The target is the phosphohistidine phosphatase SixA from Planctomycetota.

Target sequence: MELYLIRHAEAEERAPSGRDEARALTPRGRREVARAARGLERLGVEFDQLLHSPLLRAMETADLLSKLVAGETRVASELARDPSTELFARCTGLRVGLVGHEPWMSELAAWLVVGERAYASSFAFKKGAVAKLEGELAPGAMRLAAFWPPSALAELGRD

Starting minibinder: MKKKRTEEEEEKYIAKESLLAMQDPIINLFKIAQKFAEEGDYEKAKKILKNIAELIFEHAKIIL

Modelled complex:
């Protein structure tokens, strides 16, 4: 299976309400995800399932990736906490995108690729970065197939 | 012609950007493999080195 780990793009420092879960993407963050979606499309990326954290910045990131989705888009609260096998149970597709947050994206990547979360720092995500993993969805059973920083995706998405 | 040249330029651009994006991931994976080797875990080191080789091979296919 193919798994895409996606960190939400640049978000406002504060929501109007003051609640962290309501922090929206910045105008720059929205533009960067829109370009990234074009870049991913040029790379031939498509999801049969896109899961996103319930936090607004992750939801908005996922919405801007909607043209890559051939199947379903769903909220997964498991993406807003420490990675667990409960998250694996949410992944039912063959090409799955996960939109979430640091520090959990890097922990998840290390756990799946190396088998040990302690190597999370070797998989640090910039906001808007995407890692592609391939293999079986189990600790240490996946390989790193690509890791795109937001600048690379934006360049690939340029006209 | 323009269309053929534009398409060729697009393919080279995609290949170049994809290769550049892999530099840091490859370096980080190599550091992990080195740490496993220093700890005597040669099977884990070999697995990570295999992943590095796969990354290089897959991106060479994009160029070729």
């Amino acid at each position: 299976m193919e798994l895409y780990l996606i960190r939400h793009a640049e978000a406002e420092e504060r929501a109007p309400s003051g609640r962290d879960e309501a922090r929206a993407l910045t105008p720059r963050g929205r533009r960067e995800v829109a370009r990234a979606a074009r870049g991913l499309e040029r790379l031939g990326v498509e999801f049969d399932q896109l899961l996103h954290s319930p936090l607004l910045r992750a939801m908005e990131t996922a919405d801007l990736l909607s043209k890559l989705v051939a199947g379903e888009t769903r909220v997964a609260s498991e993406l807003a906490r420490d990675p667990s096998t409960e998250l694996f149970a949410r992944c039912t597709g063959l090409r799955v995108g996960l939109v979430g947050h640091e520090p959990w994206m890097s922990e998840l990547a290390a756990w799946l690729v190396v088998g040990e979360r302690a190597y999370a720092s070797s998989f640090a995500f910039k906001k808007g970065a995407v890692a592609k993993l391939e293999g079986e969805l189990a600790p240490g059973a996946m390989r790193l197939a690509a890791f795109w920083p937001p600048s690379a995706l934006a360049e690939l998405g340029r006209d | 012609m323009k269309k053929k040249r534009t398409e060729e330029e697009e393919e080279k651009y995609i290949a170049k950007e994809s290769l550049l994006a892999m530099q840091d991931p490859i370096i980080n994976l190599f550091k992990i493999a080195q740490k496993f080797a220093e700890e005597g875990d040669y099977e884990k080191a070999k697995k990570i080195l295999k992943n590095i080789a796969e990354l290089i091979f897959e991106h060479a296919k994009i160029i070729l």

All structures and binding outcomes here are computational estimates, and none has been measured.

Problem: The first candidate makes A21L and E58A in the starting binder. Ala21, in helix 1, grazes target Phe147, Trp148, Pro149 and Ala152, while Glu58, in helix 2, brushes target Arg143. Does the modelled complex tighten or loosen?

Solution: It loosens, so the starting design remains the running best. Leu21 rests on target Pro149, and Ala58 has no lasting contact. Leucine may be too bulky here, but either substitution could be responsible.

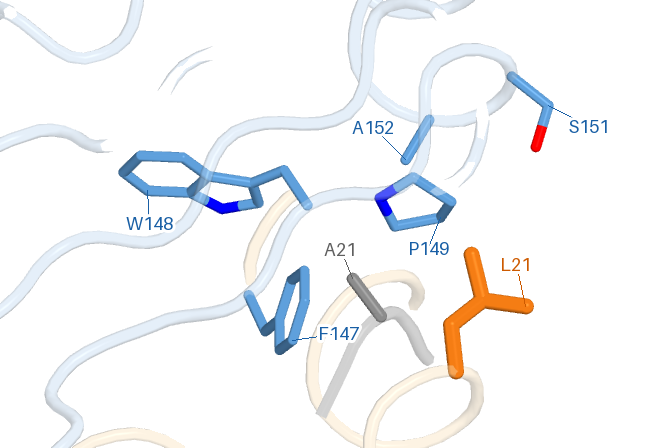
A21L beside target Phe147, Trp148, Pro149 and Ala152, with the old side chain gray, the new one orange and target residues blue. In every panel, a dashed line is a polar contact in that particular model; some don't hold up in repeat predictions, and the text doesn't count them.

Problem: Binder Glu17 lies against target Leu156 and the like-charged Glu155. Binder Ile32 nestles among target Val114, Tyr119, Ser122 and Phe123. What are E17N and I32W likely to do to binding?

Solution: They are predicted to diminish it greatly, and the binder can no longer be placed with confidence. Tryptophan may overfill the site that isoleucine occupies, though its effect cannot be separated from that of Asn17.

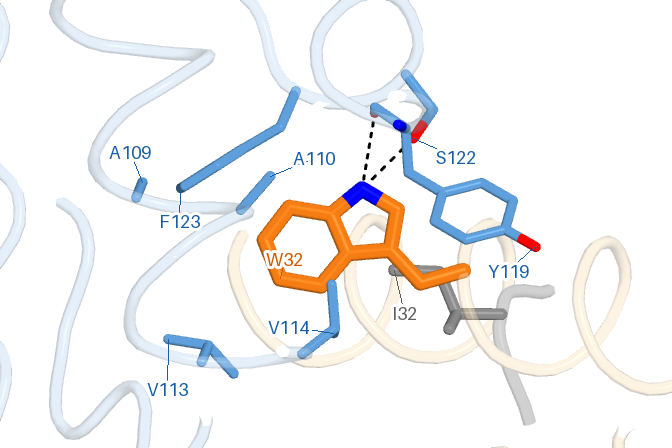
I32W among target Val113, Val114, Tyr119, Ser122 and Phe123.

Problem: Binder Lys35 leans on target Tyr119. Binder Asn51, in helix 2, sits against target Arg143 and Leu144 and hydrogen-bonds to the latter's backbone. Are K35V and N51W good or bad news for binding?

Solution: Very bad news, by prediction, and no reliable pose emerges. Replacing a small amide with a large ring plausibly disrupts the fit against the target strand, and the shorter Val35 may also contribute.

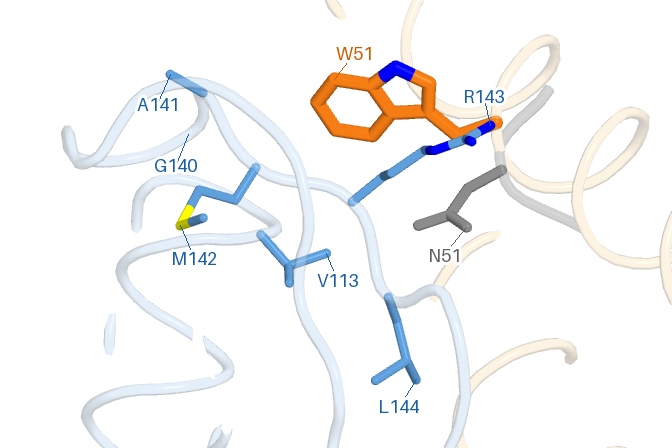
N51W near target Met142, Arg143 and Leu144.

Problem: The next candidate pairs N51W with E17Y, altering the binder residues that meet target Arg143 and Leu144 and target Glu155 and Leu156, respectively. Classify predicted binding as increased, decreased or unchanged.

Solution: Sharply decreased, again with an uncertain pose. Trp51 is common to this candidate and the previous one, which makes it a suspect without clearing Tyr17.

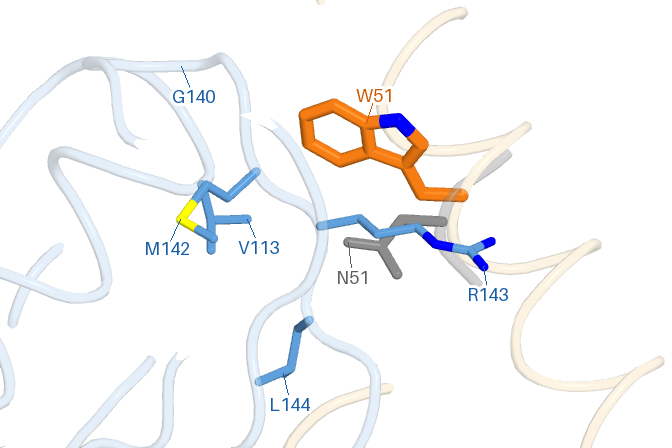
N51W near target Val113, Gly140, Arg143 and Leu144.

Problem: Consider K47R. Binder Lys47, in helix 2, hydrogen-bonds to the backbones of target Val113 and Gly140. Does the substitution raise, lower or preserve predicted binding?

Solution: It raises it, and K47R is carried forward in the running best. Arg47 keeps those bonds, adds one to the backbone of target Val114 and lies against Gly140. Its broad guanidinium group probably spans neighbouring carbonyls better than lysine's single amine. Elsewhere, binder Arg5 gains a salt bridge with target Glu155.

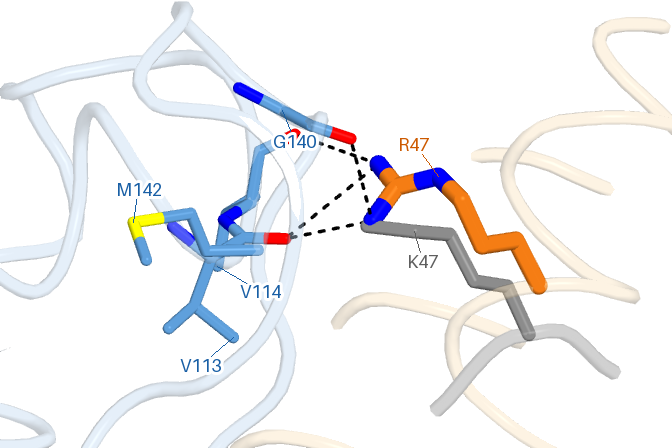
K47R with target Val113, Val114, Gly140 and Met142.

Problem: Binder Glu10 forms a salt bridge with target Arg42 and touches Leu156. Binder Glu54 pairs with target Arg143. Do E10Y and E54Y tighten or loosen the modelled complex?

Solution: Neither; it is about the same, and the running best stands. Tyr10 lies against target Arg42 and Leu156. Tyr54 covers target Arg143 and Ala145 and hydrogen-bonds to Glu134. Aromatic packing may compensate for the lost salt bridges.

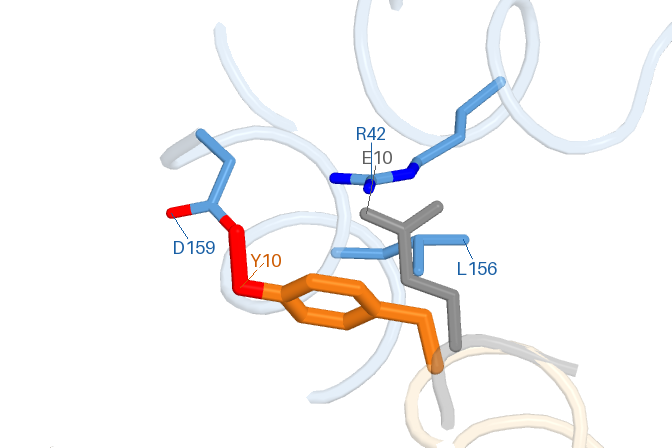
E10Y beside target Arg42, Leu156 and Asp159.

Problem: Binder Arg5, in the N-terminal loop, forms a salt bridge with target Glu155 and bonds to the backbones of Glu155 and Leu156, although it is near the like-charged Arg42. What is R5A likely to do to binding?

Solution: Likely diminish it. Ala5 makes no persistent contact in the model, suggesting that arginine's polar bonds outweigh any repulsion.

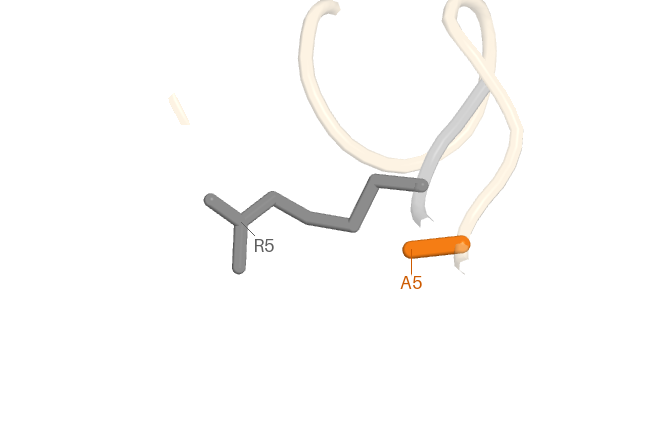
R5A, with the old binder laid onto the new pose and no target residue close enough to draw.

Problem: Binder Phe36 rests on target Val114 and Glu116, and binder Lys44 forms a salt bridge with that glutamate. Are F36M and K44G good or bad news for binding?

Solution: The prediction is neutral news, and neither is kept. Met36 only skims target Val114, and Gly44 makes no regular contact. The original contacts seem to contribute little.

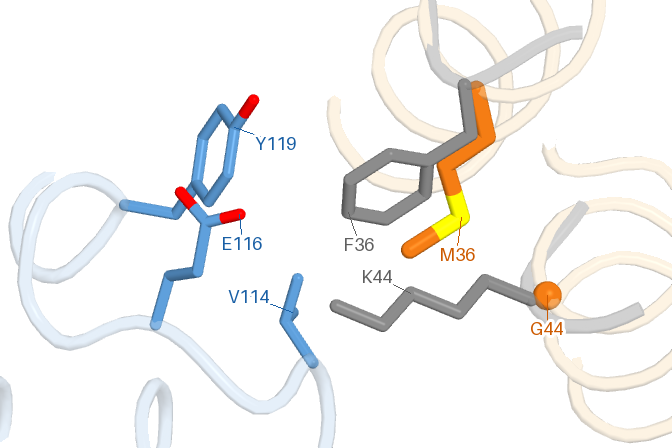
F36M and K44G near target Val114, Glu116 and Tyr119.

Problem: Binder Ile14, in helix 1, fits among target Leu43, Trp148, Ala152 and Leu156. Classify the predicted effect of I14T on binding as increased, decreased or unchanged.

Solution: Decreased. Thr14 just reaches target Leu156, and binder Ser18 loses its bond to the backbone of target Phe147. Smaller and more polar, threonine probably leaves this hydrophobic patch underfilled.

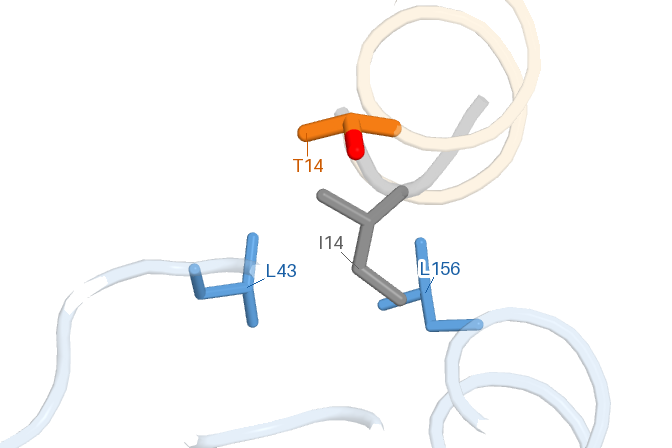
I14T near target Leu43 and Leu156, with the old binder laid onto the new pose.

Problem: Consider E10K with F36L. Binder Glu10 pairs with target Arg42 and touches Leu156, while binder Phe36 meets target Val114 and Glu116. Is predicted binding raised, lowered or preserved?

Solution: Lowered. Lys10 still touches target Leu156 but brings a positive charge next to Arg42, and Leu36 merely brushes target Tyr119. Since earlier candidates tolerate Tyr10 and Met36, repulsion is the likelier cause, though it is not isolated.

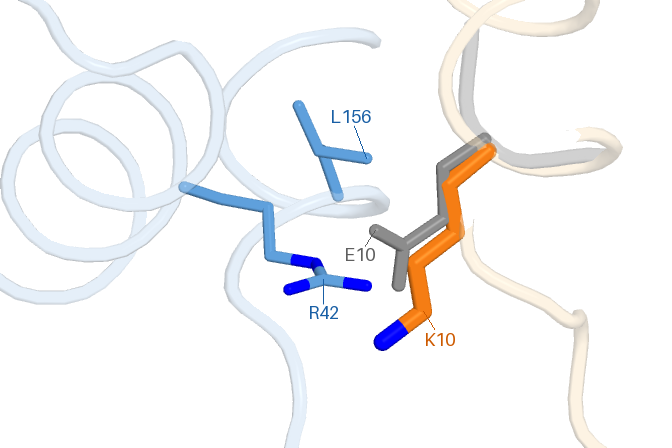
E10K beside target Arg42 and Leu156.

Problem: Binder Tyr13 lies across target Ala152 and Glu155. Does Y13P tighten or loosen the modelled complex?

Solution: It loosens it. Pro13 hardly reaches target Leu156, and binder Arg5 and Glu10 lose their salt bridges. Proline removes the aromatic surface and, lacking a backbone NH, may also distort helix 1.

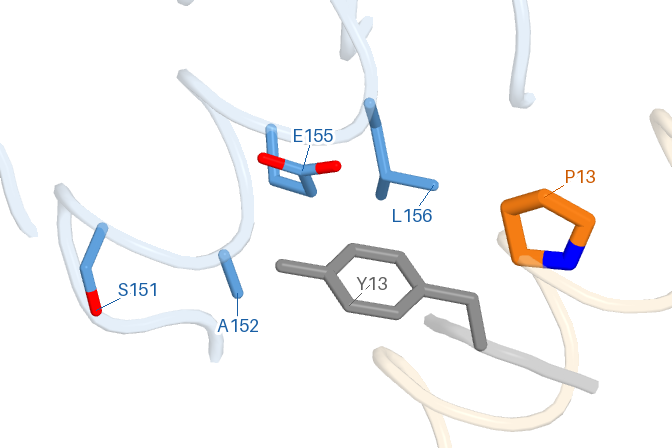
Y13P near target Ala152, Glu155 and Leu156.

Problem: Binder His59, late in helix 2, makes only glancing contact with target Ala145. What is H59V likely to do to binding?

Solution: Likely diminish it. Val59 has no stable contact in the model, and binder Glu10 and Tyr13 lose some packing far away. So small a local change does not readily explain the outcome.

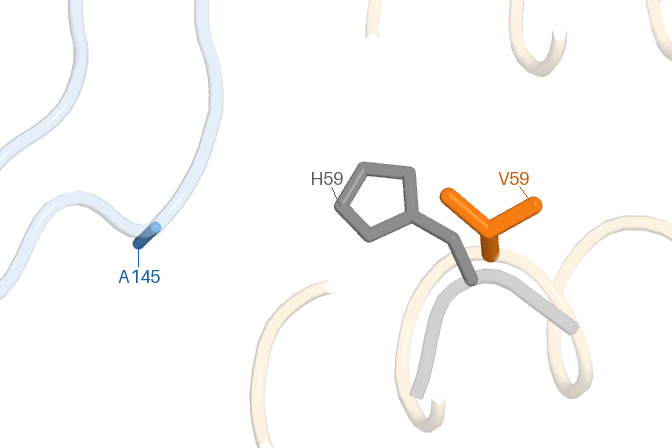
H59V near target Ala145.

Problem: Binder Ala21 now sits against target Pro149, and binder Arg47 bonds to the backbones of target Val113, Val114 and Gly140. Are A21P and R47Y good or bad news for binding?

Solution: Bad news, by prediction. Pro21 retains the Pro149 contact. Tyr47 bonds to the backbones of target Gly140 and Met142 but gives up Val113 and Val114. That loss, helix strain from proline, or both could account for the drop.

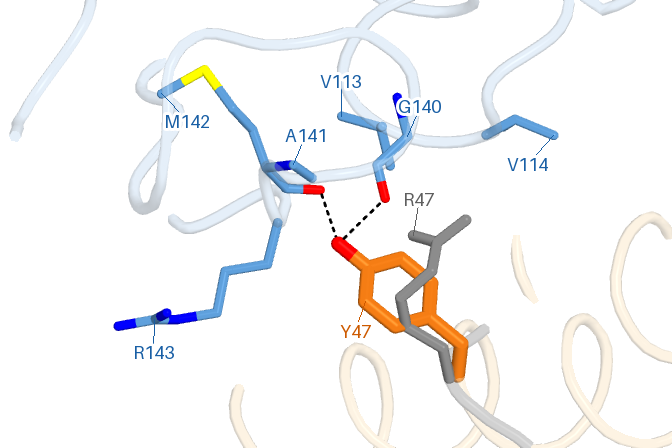
R47Y with target Val113, Val114, Gly140 and Met142.

Problem: Binder Glu17 now touches target Ala152, while binder Arg47 links the backbones of target Val113, Val114 and Gly140. Classify predicted binding with E17D and R47E as increased, decreased or unchanged.

Solution: Greatly decreased. Asp17 still meets target Ala152, but Glu47 only grazes Gly140. A carboxylate cannot donate hydrogen bonds to carbonyls, so Glu47 is the likelier cause, although Asp17 may contribute.

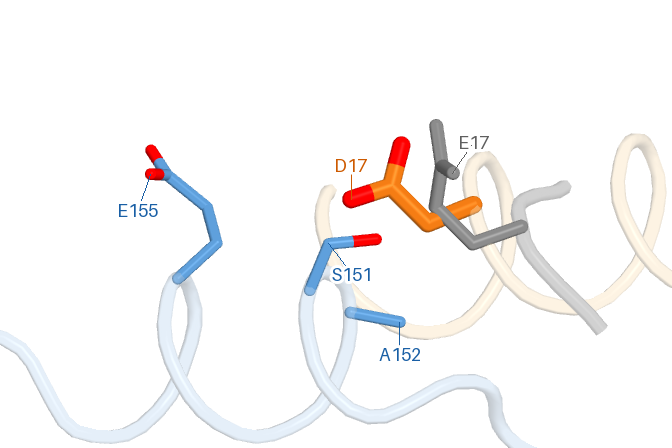
E17D near target Ser151, Ala152 and Glu155.

Problem: Consider F36K with N51E. Binder Phe36 contacts target Val114 and Glu116, and binder Asn51 touches target Arg143 and bonds to the Leu144 backbone. Is predicted binding raised, lowered or preserved?

Solution: Lowered by a wide margin, even though Lys36 gains a salt bridge with target Glu116. Glu51 stays against target Arg143 but loses the backbone bond, which may matter more than the new charge pair.

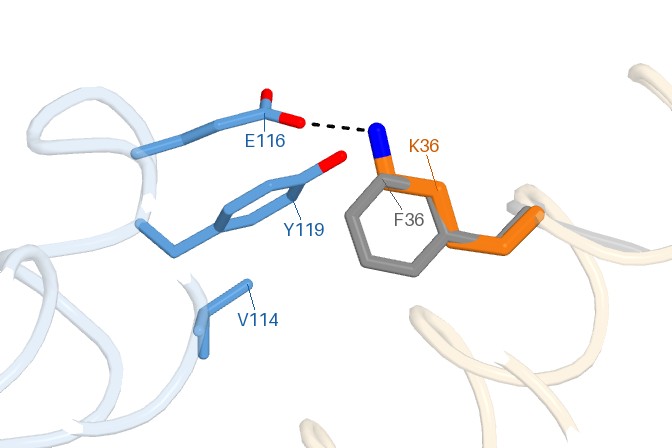
F36K near target Val114, Glu116 and Tyr119.

Problem: N51Q alone lengthens the binder amide that touches target Arg143 and bonds to the Leu144 backbone. Does the modelled complex tighten or loosen?

Solution: It loosens severely. Gln51 still touches Arg143, but the backbone bond disappears, as does the salt bridge from binder Glu54 to Arg143. One extra methylene is enough, which suggests that this site needs asparagine's short reach and fits the results with tryptophan and glutamate.

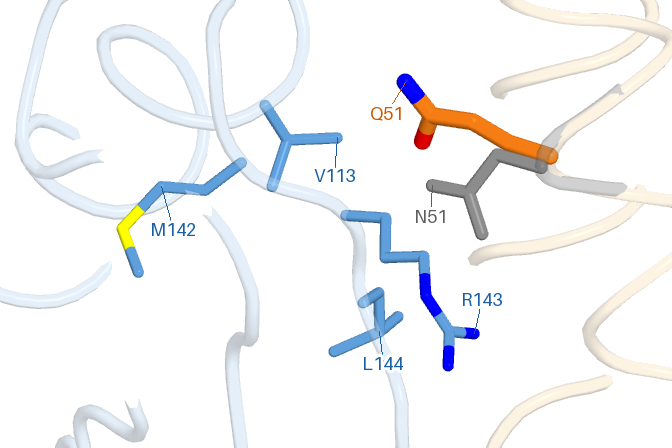
N51Q beside target Met142, Arg143 and Leu144.

Problem: Binder Ala21 touches target Pro149, and binder Arg47 bonds to the backbones of target Val113, Val114 and Gly140. What are A21S and R47A likely to do to binding?

Solution: Likely diminish it a great deal. In the model, Ser21 keeps the Pro149 contact, whereas Ala47 no longer engages the target. The missing backbone bonds are the probable cause, though serine is not tested alone.

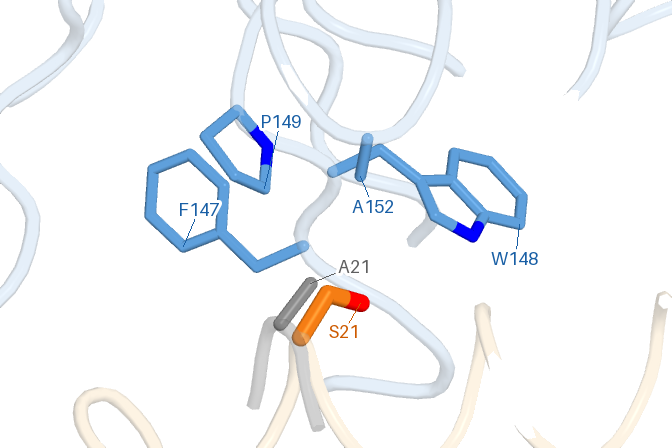
A21S near target Phe147, Trp148, Pro149 and Ala152, with the old binder laid onto the new pose.

Problem: In helix 1, binder Glu7 has no consistent target contact, while Met22 lies on target Leu144, Ala146 and Phe147. Are E7Q and M22A good or bad news for binding?

Solution: Good news: predicted binding rises, and both enter the running best. Gln7 remains unengaged and Ala22 only brushes target Phe147, but binder Ala21 and Pro25 now settle on Phe147, and Pro25 also meets target Phe123. Removing methionine's bulk may let the helix sit closer, although the loss of Glu7's charge could also matter.

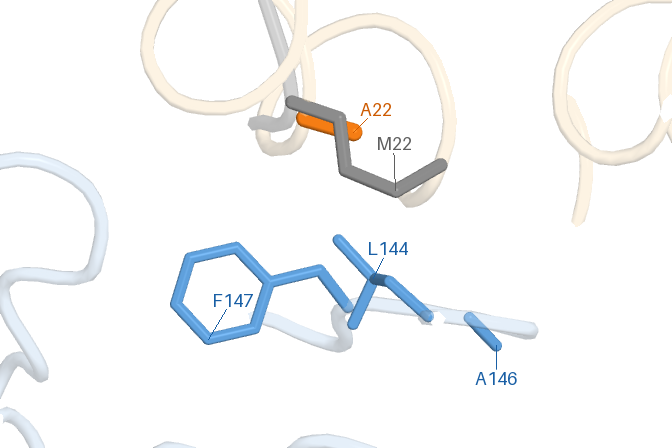
M22A near target Leu144, Ala146 and Phe147.

The best design overall carries E7Q, M22A and K47R. It has a confidently modelled interface and is predicted to bind far better than the starting design.

Final sequence: MKKKRTQEEEEKYIAKESLLAAQDPIINLFKIAQKFAEEGDYEKAKRILKNIAELIFEHAKIIL

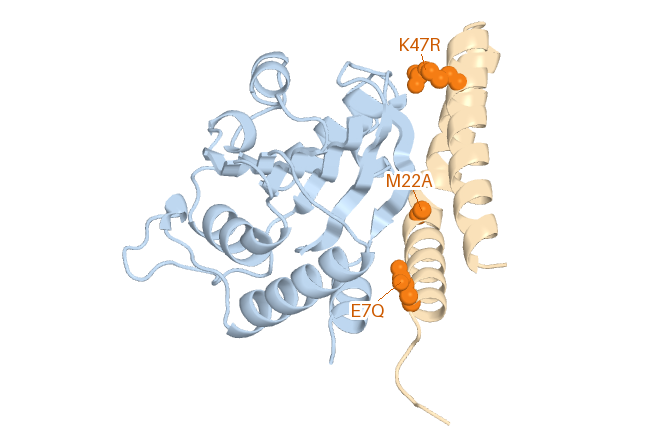
The whole final complex, with the target pale blue, the binder pale orange and side chains that differ from the start as orange spheres.

Against this target, the predictions favor polar side chains on helix 2 that can reach the target's backbone. Arginine suits binder position 47, facing the carbonyls of target Val113 and Gly140, and candidates with tyrosine, glutamate or alanine there all fare worse. Position 51, beside target Arg143 and Leu144, favors asparagine over even glutamine, although its backbone bond is not evident in the final model.

On helix 1, the predictions favor hydrophobic Ile14 against target Leu43, Trp148, Ala152 and Leu156, with aromatic Tyr13 alongside and Arg5 reaching from the loop to target Glu155. Small residues at binder positions 21 and 22 appear to suit the surface around target Phe147, and Ile32 covers target Val114 and Tyr119. His59 is worth retaining, for unclear reasons.

Binder positions 10, 36, 44 and 54 tolerate some substitution. The predictions argue against a polar residue at 14, proline at 13 and longer side chains at 51, and, less certainly, against bulk at 21 or 32 and a positive charge at 10.